# Side-chain choices for a minibinder against a Myxococcia GFA family protein

The target was a GFA family protein from Myxococcia, possibly a single domain of it. The site in question spanned several strands, adjoining loops and a short helical stretch near the C terminus.

Target sequence: MTMLSGGCLCGGIRYALHAPIEGMDHCHCSMCRKAHGAAFATYGRVARSGHQLDDDEGLLERYRSSDAVTRSFCRRCGANLLFEHAAMPDAVFVPIGSLDGDPGLRPEAHIFVGSKAVWYDLQDALPRHDAYPPGLAD

Starting minibinder, 68 residues: GKRKVSKYPMHVLALLIDVDAMLPKMTPADRREAERLKRRLVEADRQADDREVARIYRRLEEIVAAAQ

Backbone model:
């Protein structure tokens, strides 16, 4: 597996992924839309032990959006770099758009399409799920 | 092992977020049940036990819906 790397817009924060991305989905929930100013956000899960972040300039800022949720971003350029939930201490969630290149895998679905921005129309053939995981509601 | 990866990590994350947002609106009994089920959900996801994830997912959604 080729080591994946990414970082913020200004280059002050860099990261490397030494573990595989475990699932990749387009999330249309309202928090993803607000956090990124976008129609949806693409996230993947990575084992925390495989996520190496380098911040020599001390630019990483944390926003606790709830007691359990922390979103980390570059305070200089605003780029969102990772999402953490306290109940899942062994995982981090990475905005795939912050990777430098092609991760070699593709999103598997659109999830939370019940919260999709009304001004954005889906045009691809990917599975669409309101809130239920594939196969769990069936 | 590489073959024991949960199929639904983003769905689990999203459900945890929904449950957390609704905790203040739950009855004390429902809140206690939801907190217990959150811990079981995370463990089932860690074990890649997709059937248990599905069972807990449905129950937590019922509790969240009742708190509306």
């Amino acid at each position: 597996m080729t080591m994946l790397s990414g970082g913020c817009l200004c280059g002050g924060i860099r990261y490397a992924l030494h573990a595989p991305i475990e699932g990749m989905d387009h999330c249309h929930c309202s928090m993803c839309r607000k956090a990124h100013g976008a129609a949806f956000a693409t996230y993947g899960r990575v084992a925390r032990s495989g996520h190496q972040l380098d911040d020599d300039e001390g630019l990483l800022e944390r926003y606790r959006s709830s007691d359990a949720v922390t979103r980390s971003f570059c305070r200089r350029c605003g780029a969102n770099l990772l999402f953490e939930h306290a109940a899942m201490p062994d995982a981090v969630f990475v905005p795939i758009g912050s990777l430098d290149g092609d991760p070699g895998l593709r999103p598997e679905a659109h999830i939370f399409v019940g919260s999709k921005a009304v001004w954005y129309d889906l045009q691809d053939a990917l599975p669409r799920h309101d809130a239920y995981p594939p196969g769990l509601a069936d | 092992g590489k073959r024991k990866v949960s199929k639904y990590p983003m769905h689990v994350l999203a459900l945890l977020i929904d449950v957390d947002a609704m905790l203040p609106k739950m009855t004390p009994a429902d809140r206690r049940e939801a907190e217990r089920l959150k811990r079981r959900l995370v463990e089932a996801d860690r074990q890649a036990d997709d059937r248990e994830v599905a069972r807990i997912y449905r129950r937590l959604e019922e509790i969240v819906a009742a708190a509306q």

All structures and binding outcomes here were computed from models, and none was measured. Each candidate was made from the best design so far, the working design, and compared with it.

## The binder's helices and the target's strands

The first candidate carried L16A, V42K and E61V, one mutation per binder helix. The starting design had no reliable docked position, so Leu16, Val42 and Glu61 had no assignable partners. The mutant was predicted to bind less avidly than the start. It could not be placed confidently either, leaving no contacts to explain the drop.

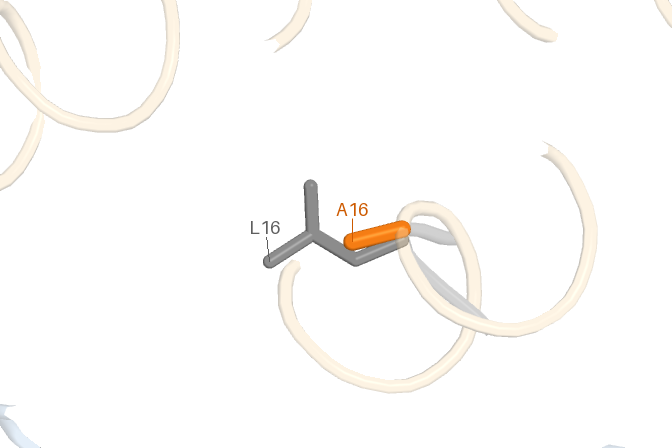
L16A is shown with the old binder laid onto the new pose, the old side chain gray and the new one orange; target residues, blue in other close-ups, are too distant to draw. The close-ups each come from a single predicted structure, whose polar contacts are dashed; only those that persist from model to model count as bonds in the text.

Next came P9W and H11F in helix 1, where Pro9 and His11 likewise had no defined partners. In this binder, the pair greatly boosted predicted binding, and the candidate became the working design. A definite pose emerged, with Trp9 lying across the target's strand residues Gly23, Met24, Tyr43, Gly44, Arg45 and Phe93. Binder Phe11 nestled among target Ile111, Phe112, His129 and the stretch from Ala131 to Pro134. The aromatic rings probably anchored the helix by burying broad surfaces, though their separate contributions were unknown.

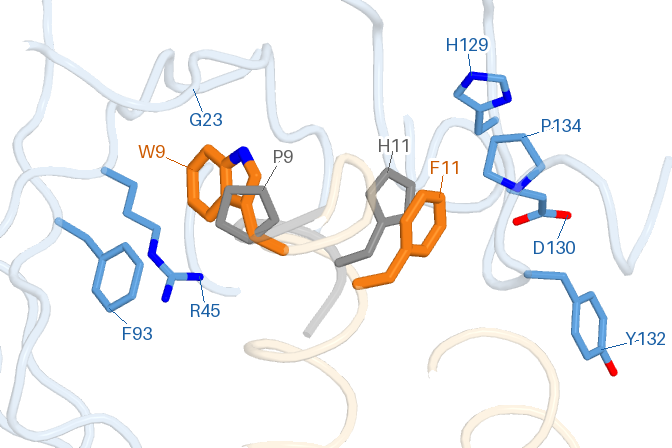
P9W and H11F are shown with target Gly23, Arg45, Phe93, His129, Asp130, Tyr132 and Pro134.

L16E and A54G changed binder Leu16, which rested on target His85 and Met88, and Ala54 in helix 3, which met target Leu136. Carrying both, the modelled complex appeared far less stable than that of the working design. The binder no longer docked convincingly. Glutamate may have been costly to bury against methionine, while glycine could have loosened helix 3.

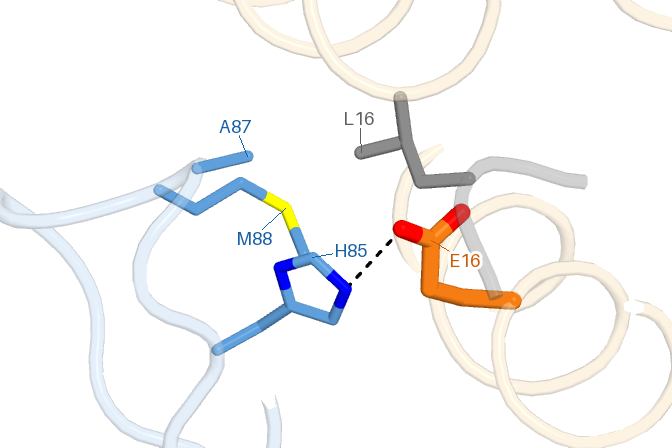
L16E is shown beside target His85, Ala87 and Met88.

## The N-terminal loop and the patch around target His85

V5E and A14I replaced the binder's loop residue Val5, which touched target Glu22 and Arg45, and Ala14 in helix 1, which touched target Phe112. Bearing these substitutions, the binder was expected to bind less strongly. Ile14 still met Phe112, but Glu5 lost Arg45 and sat close to the negatively charged Glu22, and several other contacts shifted. Repulsion between the glutamates was a plausible cause, although the added bulk at position 14 could have contributed.

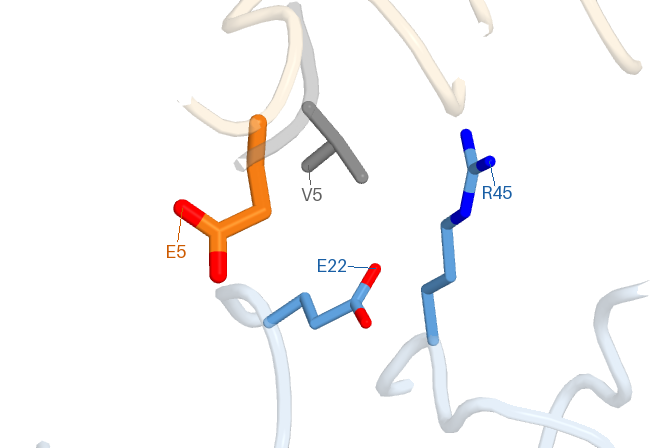
V5E is shown with target Glu22 and Arg45.

L16A returned alongside D20Y, both in helix 1. Binder Leu16 had covered target His85 and Met88, while Asp20 hydrogen-bonded to that same histidine. When introduced together, the mutations severely impaired predicted binding. No dependable pose remained, perhaps because a shortened hydrophobic side chain and a missing carboxylate undermined the same patch at once.

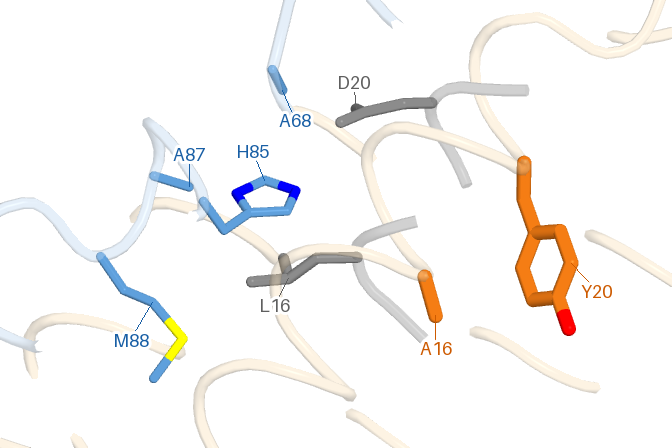
L16A and D20Y are shown with the variant laid onto the earlier design's pose, near target Ala68, His85, Ala87 and Met88.

V5F and A54V enlarged binder Val5, next to target Glu22 and Arg45, and binder Ala54, next to target Leu136. The mutant was predicted to bind about as well as the working design, which stayed in place. Phe5 kept the same partners, while Val54 only grazed target Pro133 and Leu136. Extra hydrophobic bulk apparently offered little here, unless opposing effects cancelled.

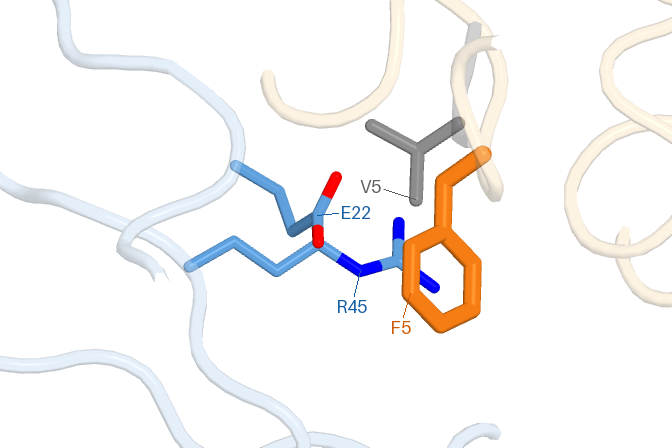
V5F is shown with target Glu22 and Arg45.

L13N came with R58A. Binder Leu13 in helix 1 had sat against target Phe83, His85 and Phe93, whereas Arg58 in helix 3 merely brushed target Leu136. In this binder, the pair sharply reduced computed binding. The pose became uncertain. Putting a polar amide against an aromatic cluster seemed the likelier problem, since asparagine would shed water with few hydrogen bonds in return.

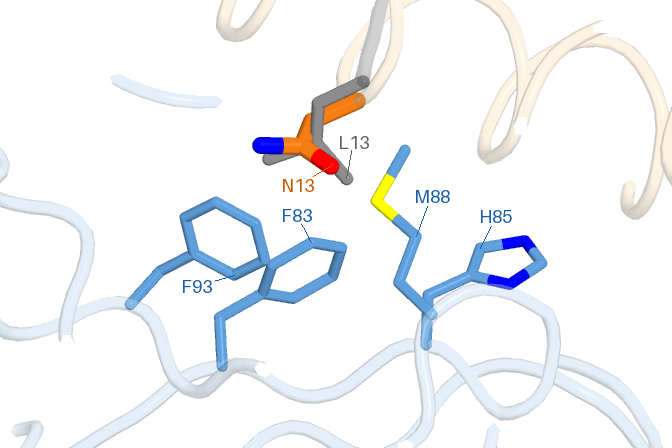
L13N is shown among target Phe83, His85, Met88 and Phe93.

## Around target Tyr132 and Arg45

Another candidate combined D18E in helix 1 with Y57F and E61R in helix 3. Binder Asp18 had no lasting contact, and Glu61 scarcely reached target Ala131. Binder Tyr57 lay against target Ala131, Tyr132 and Pro133, hydrogen-bonding to the Ala131 backbone. Carrying these mutations, the complex appeared more stable in the prediction, and all three entered the working design.

Phe57 lacked that hydrogen bond but met target Tyr132, Pro133 and Leu136, and Arg61 also leaned on Tyr132. Binder Met10 picked up target Phe112, while Glu18 found no steady partner. Better packing around Tyr132 may have outweighed the lost bond, as both phenylalanine and arginine sit well against aromatic rings.

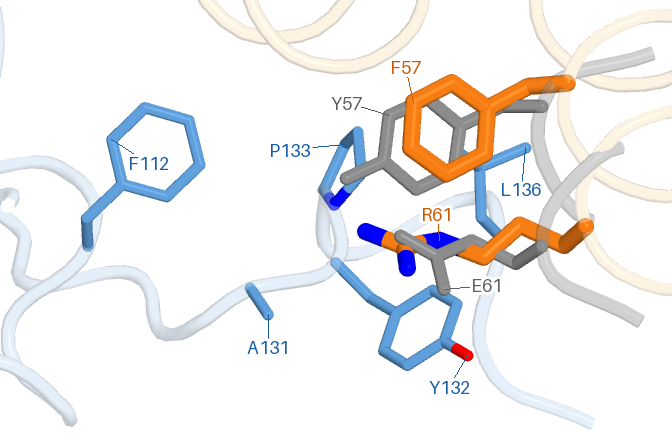
Y57F and E61R are shown with target Phe112, Ala131, Tyr132, Pro133 and Leu136.

V5A, Y8V and D45E followed. In the binder's loop, Val5 touched target Glu22 and Arg45, and Tyr8 touched target Pro133. Asp45 in helix 2 formed a salt bridge with target Arg45. Bearing these substitutions, the binder was predicted to bind far less strongly. Glu45 preserved the bridge, but neither Ala5 nor Val8 held on to the target, suggesting that the smaller loop side chains lacked the necessary reach.

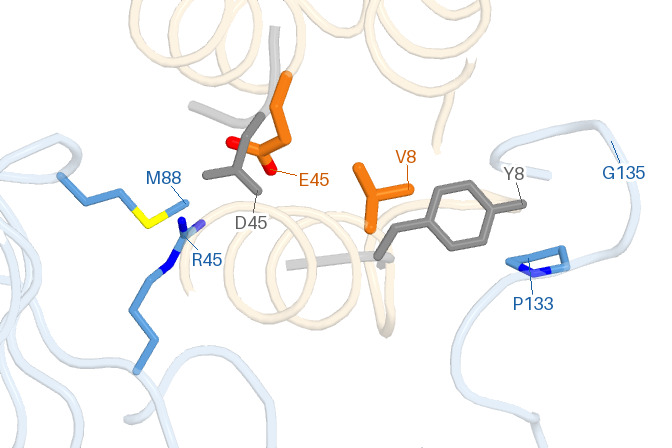
D45E and Y8V are shown with target Arg45, Met88, Pro133 and Gly135.

## The middle of helix 1

F11L and L13M altered binder Phe11, which contacted target Ile111, Phe112, His129 and Ala131 through Pro133, and binder Leu13, which contacted target Phe83, His85 and Phe93. When introduced into the working design, they impaired modelled binding. Leu11 retained only Ile111, Phe112 and Ala131, and Met13 lost His85. Both were still hydrophobic, so the loss probably reflected a poorer match in shape.

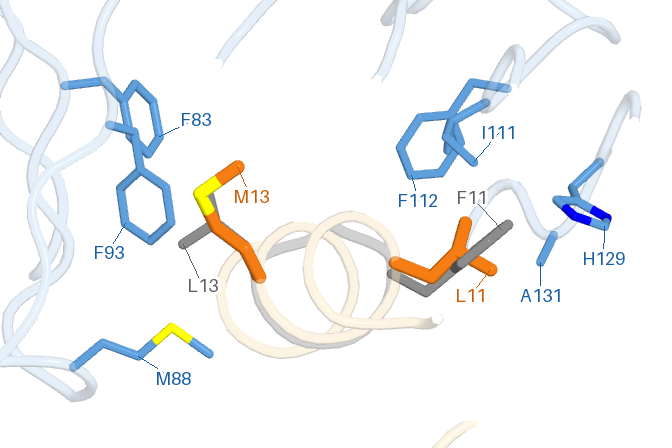
F11L and L13M are shown with target Phe83, Met88, Phe93, Ile111, Phe112, His129 and Ala131.

F11W, L13V and L16S changed the same two binder residues, facing the target's Phe112 and Phe83 patches, plus Leu16 on target His85 and Met88. The mutant was expected to bind far less avidly than the working design. It had no trustworthy pose. Tryptophan might have been too large, valine too short or serine too polar, and these possibilities could not be separated.

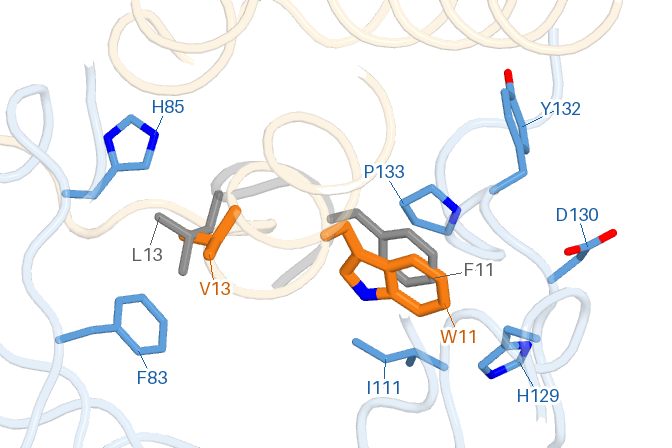
F11W and L13V are shown with target Phe83, His85, Ile111, His129, Asp130, Tyr132 and Pro133.

R3I, A14E and R46Q came next. Binder Ala14 rested on target Phe112, while Arg3 in the loop and Arg46 in helix 2 only skimmed target Glu22 and Asp90, respectively. In this binder, the combination greatly reduced predicted binding. Ile3 and Gln46 remained peripheral, Glu14 pressed against target Cys29 and Phe112, and binder Met10 lost Phe112. A carboxylate in those nonpolar surroundings was a likely liability, though removing two arginines may also have mattered.

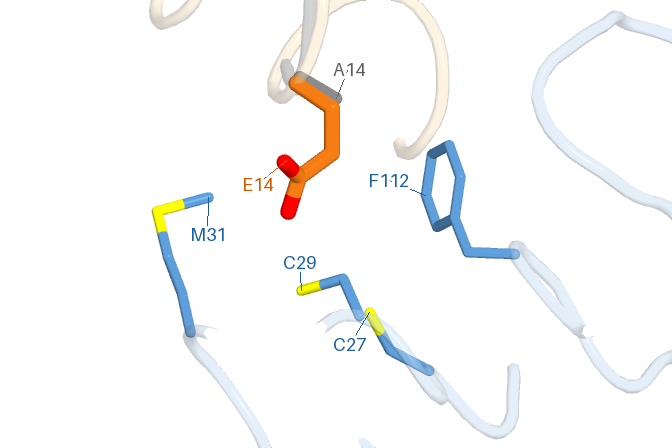
A14E is shown with target Cys27, Cys29, Met31 and Phe112.

## The rim and the neighbouring helix faces

R3I was also tried with V5M and R61E. Binder Arg3 lightly touched target Glu22, Val5 met target Glu22 and Arg45, and Arg61 lay on target Tyr132. Carrying these mutations, the computed complex appeared far less stable. The binder could not be placed reliably. Losing the arginine on Tyr132 may have hurt, but an earlier working design had docked with Glu61, so that alone seemed an incomplete explanation.

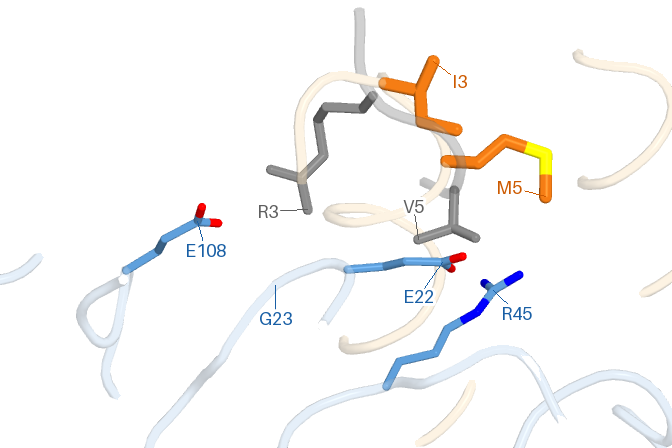
V5M and R3I are shown with target Glu22, Gly23, Arg45 and Glu108.

Y8F and L13P replaced binder Tyr8, on target Pro133, and binder Leu13, on target Phe83, His85 and Phe93. Bearing both, the binder was predicted to bind much less strongly. Phe8 kept Pro133 and added target Leu136, while Pro13 traded His85 for target Met88. Proline was the more likely culprit, since it lacks both leucine's reach and the backbone hydrogen-bond donor that a helix uses.

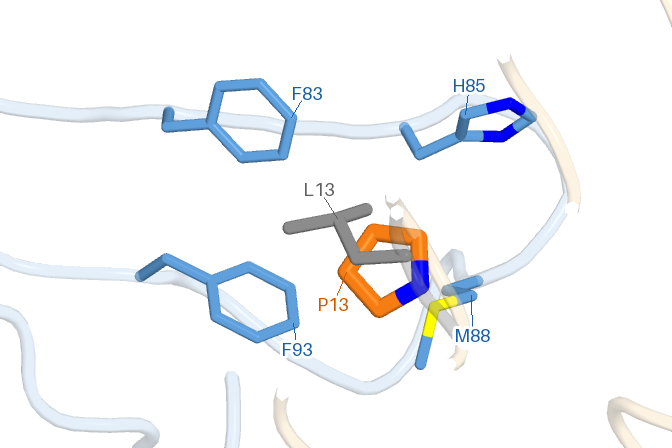
L13P is shown with target Phe83, His85, Met88 and Phe93.

M10Y, D20I and R46H were made together. Binder Met10 in helix 1 fitted against target Asp25, Cys27, Ile111 and Phe112, Asp20 hydrogen-bonded to target His85, and Arg46 grazed target Asp90. When introduced, these mutations heavily impaired predicted binding. No clear docking arrangement survived. A rigid tyrosine may not have fitted where flexible methionine did, and isoleucine's side chain could not replace the hydrogen bond.

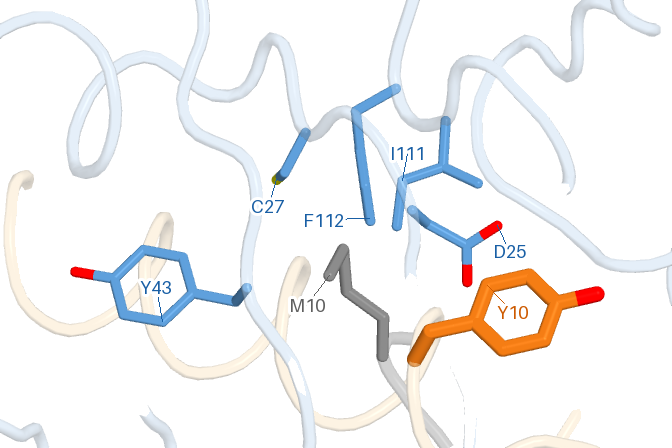
M10Y is shown with target Asp25, Cys27, Tyr43, Ile111 and Phe112.

K4T and A54E changed the binder's loop residue Lys4, which had no consistent partner, and Ala54, which touched target Leu136. The mutant was predicted to bind more avidly than the working design, and it was kept. Thr4 hydrogen-bonded to target Glu22, and Glu54 maintained the Leu136 contact. Elsewhere in the binder, Glu18 gained a hydrogen bond to target Tyr132, Arg58 gained one to the backbone of target Gly135, and Phe11 reached Leu136, although Met10 lost target Phe112. The added polar contacts plausibly accounted for the gain, but neither mutation was tested alone.

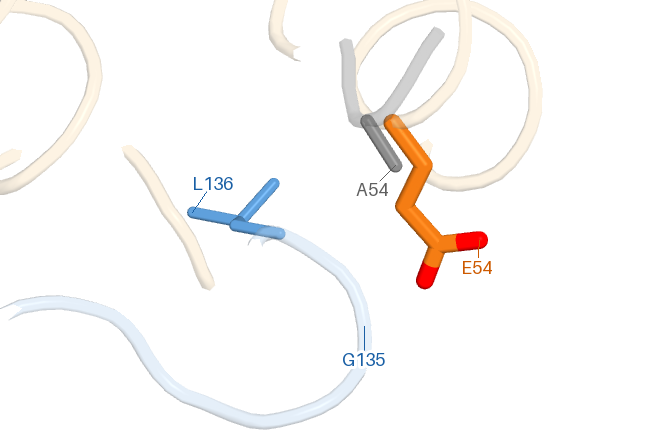
A54E is shown with target Gly135 and Leu136.

## What the target wanted from a binder

That candidate was the best overall, carrying K4T, P9W, H11F, D18E, A54E, Y57F and E61R. It had a confidently modelled interface and was predicted to bind far better than the start.

Final sequence: GKRTVSKYWMFVLALLIEVDAMLPKMTPADRREAERLKRRLVEADRQADDREVERIFRRLREIVAAAQ

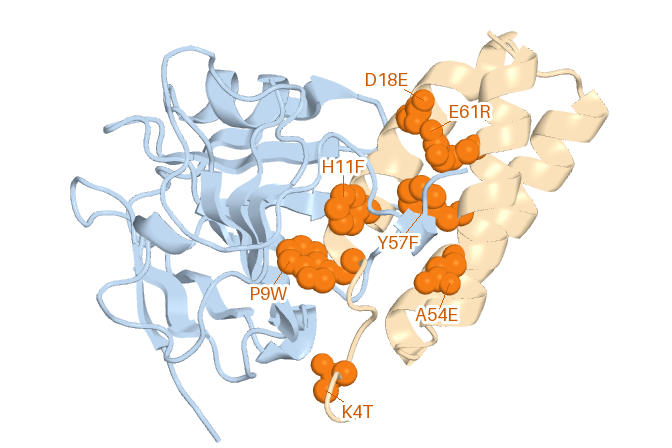
The whole final complex is shown with the target pale blue, the binder pale orange and the side chains that differ from the start as orange spheres.

The predictions favored a hydrophobic face on binder helix 1, with tryptophan at 9 across the target's strands and phenylalanine at 11 between target Ile111 and Pro133. Around these, they favored keeping flexible Met10, small Ala14, and Leu13 and Leu16 on the target's His85 patch, with binder Asp20 hydrogen-bonding to that histidine.

At the edges, the preferred binder placed Phe57, Arg61 and Glu18 around target Tyr132, and offered Thr4 to target Glu22 and Asp45 to target Arg45. Its Val5 and Tyr8 were large enough to reach the surface, and position 54 accepted glutamate.

The predictions disfavored candidates with polar or shortened side chains at binder positions 13 and 16, proline at 13, glutamate at 5 or 14, a trimmed loop, or replacements for Met10, Phe11 or Asp20. Because every candidate combined mutations, these preferences were better supported as a pattern than at any single position.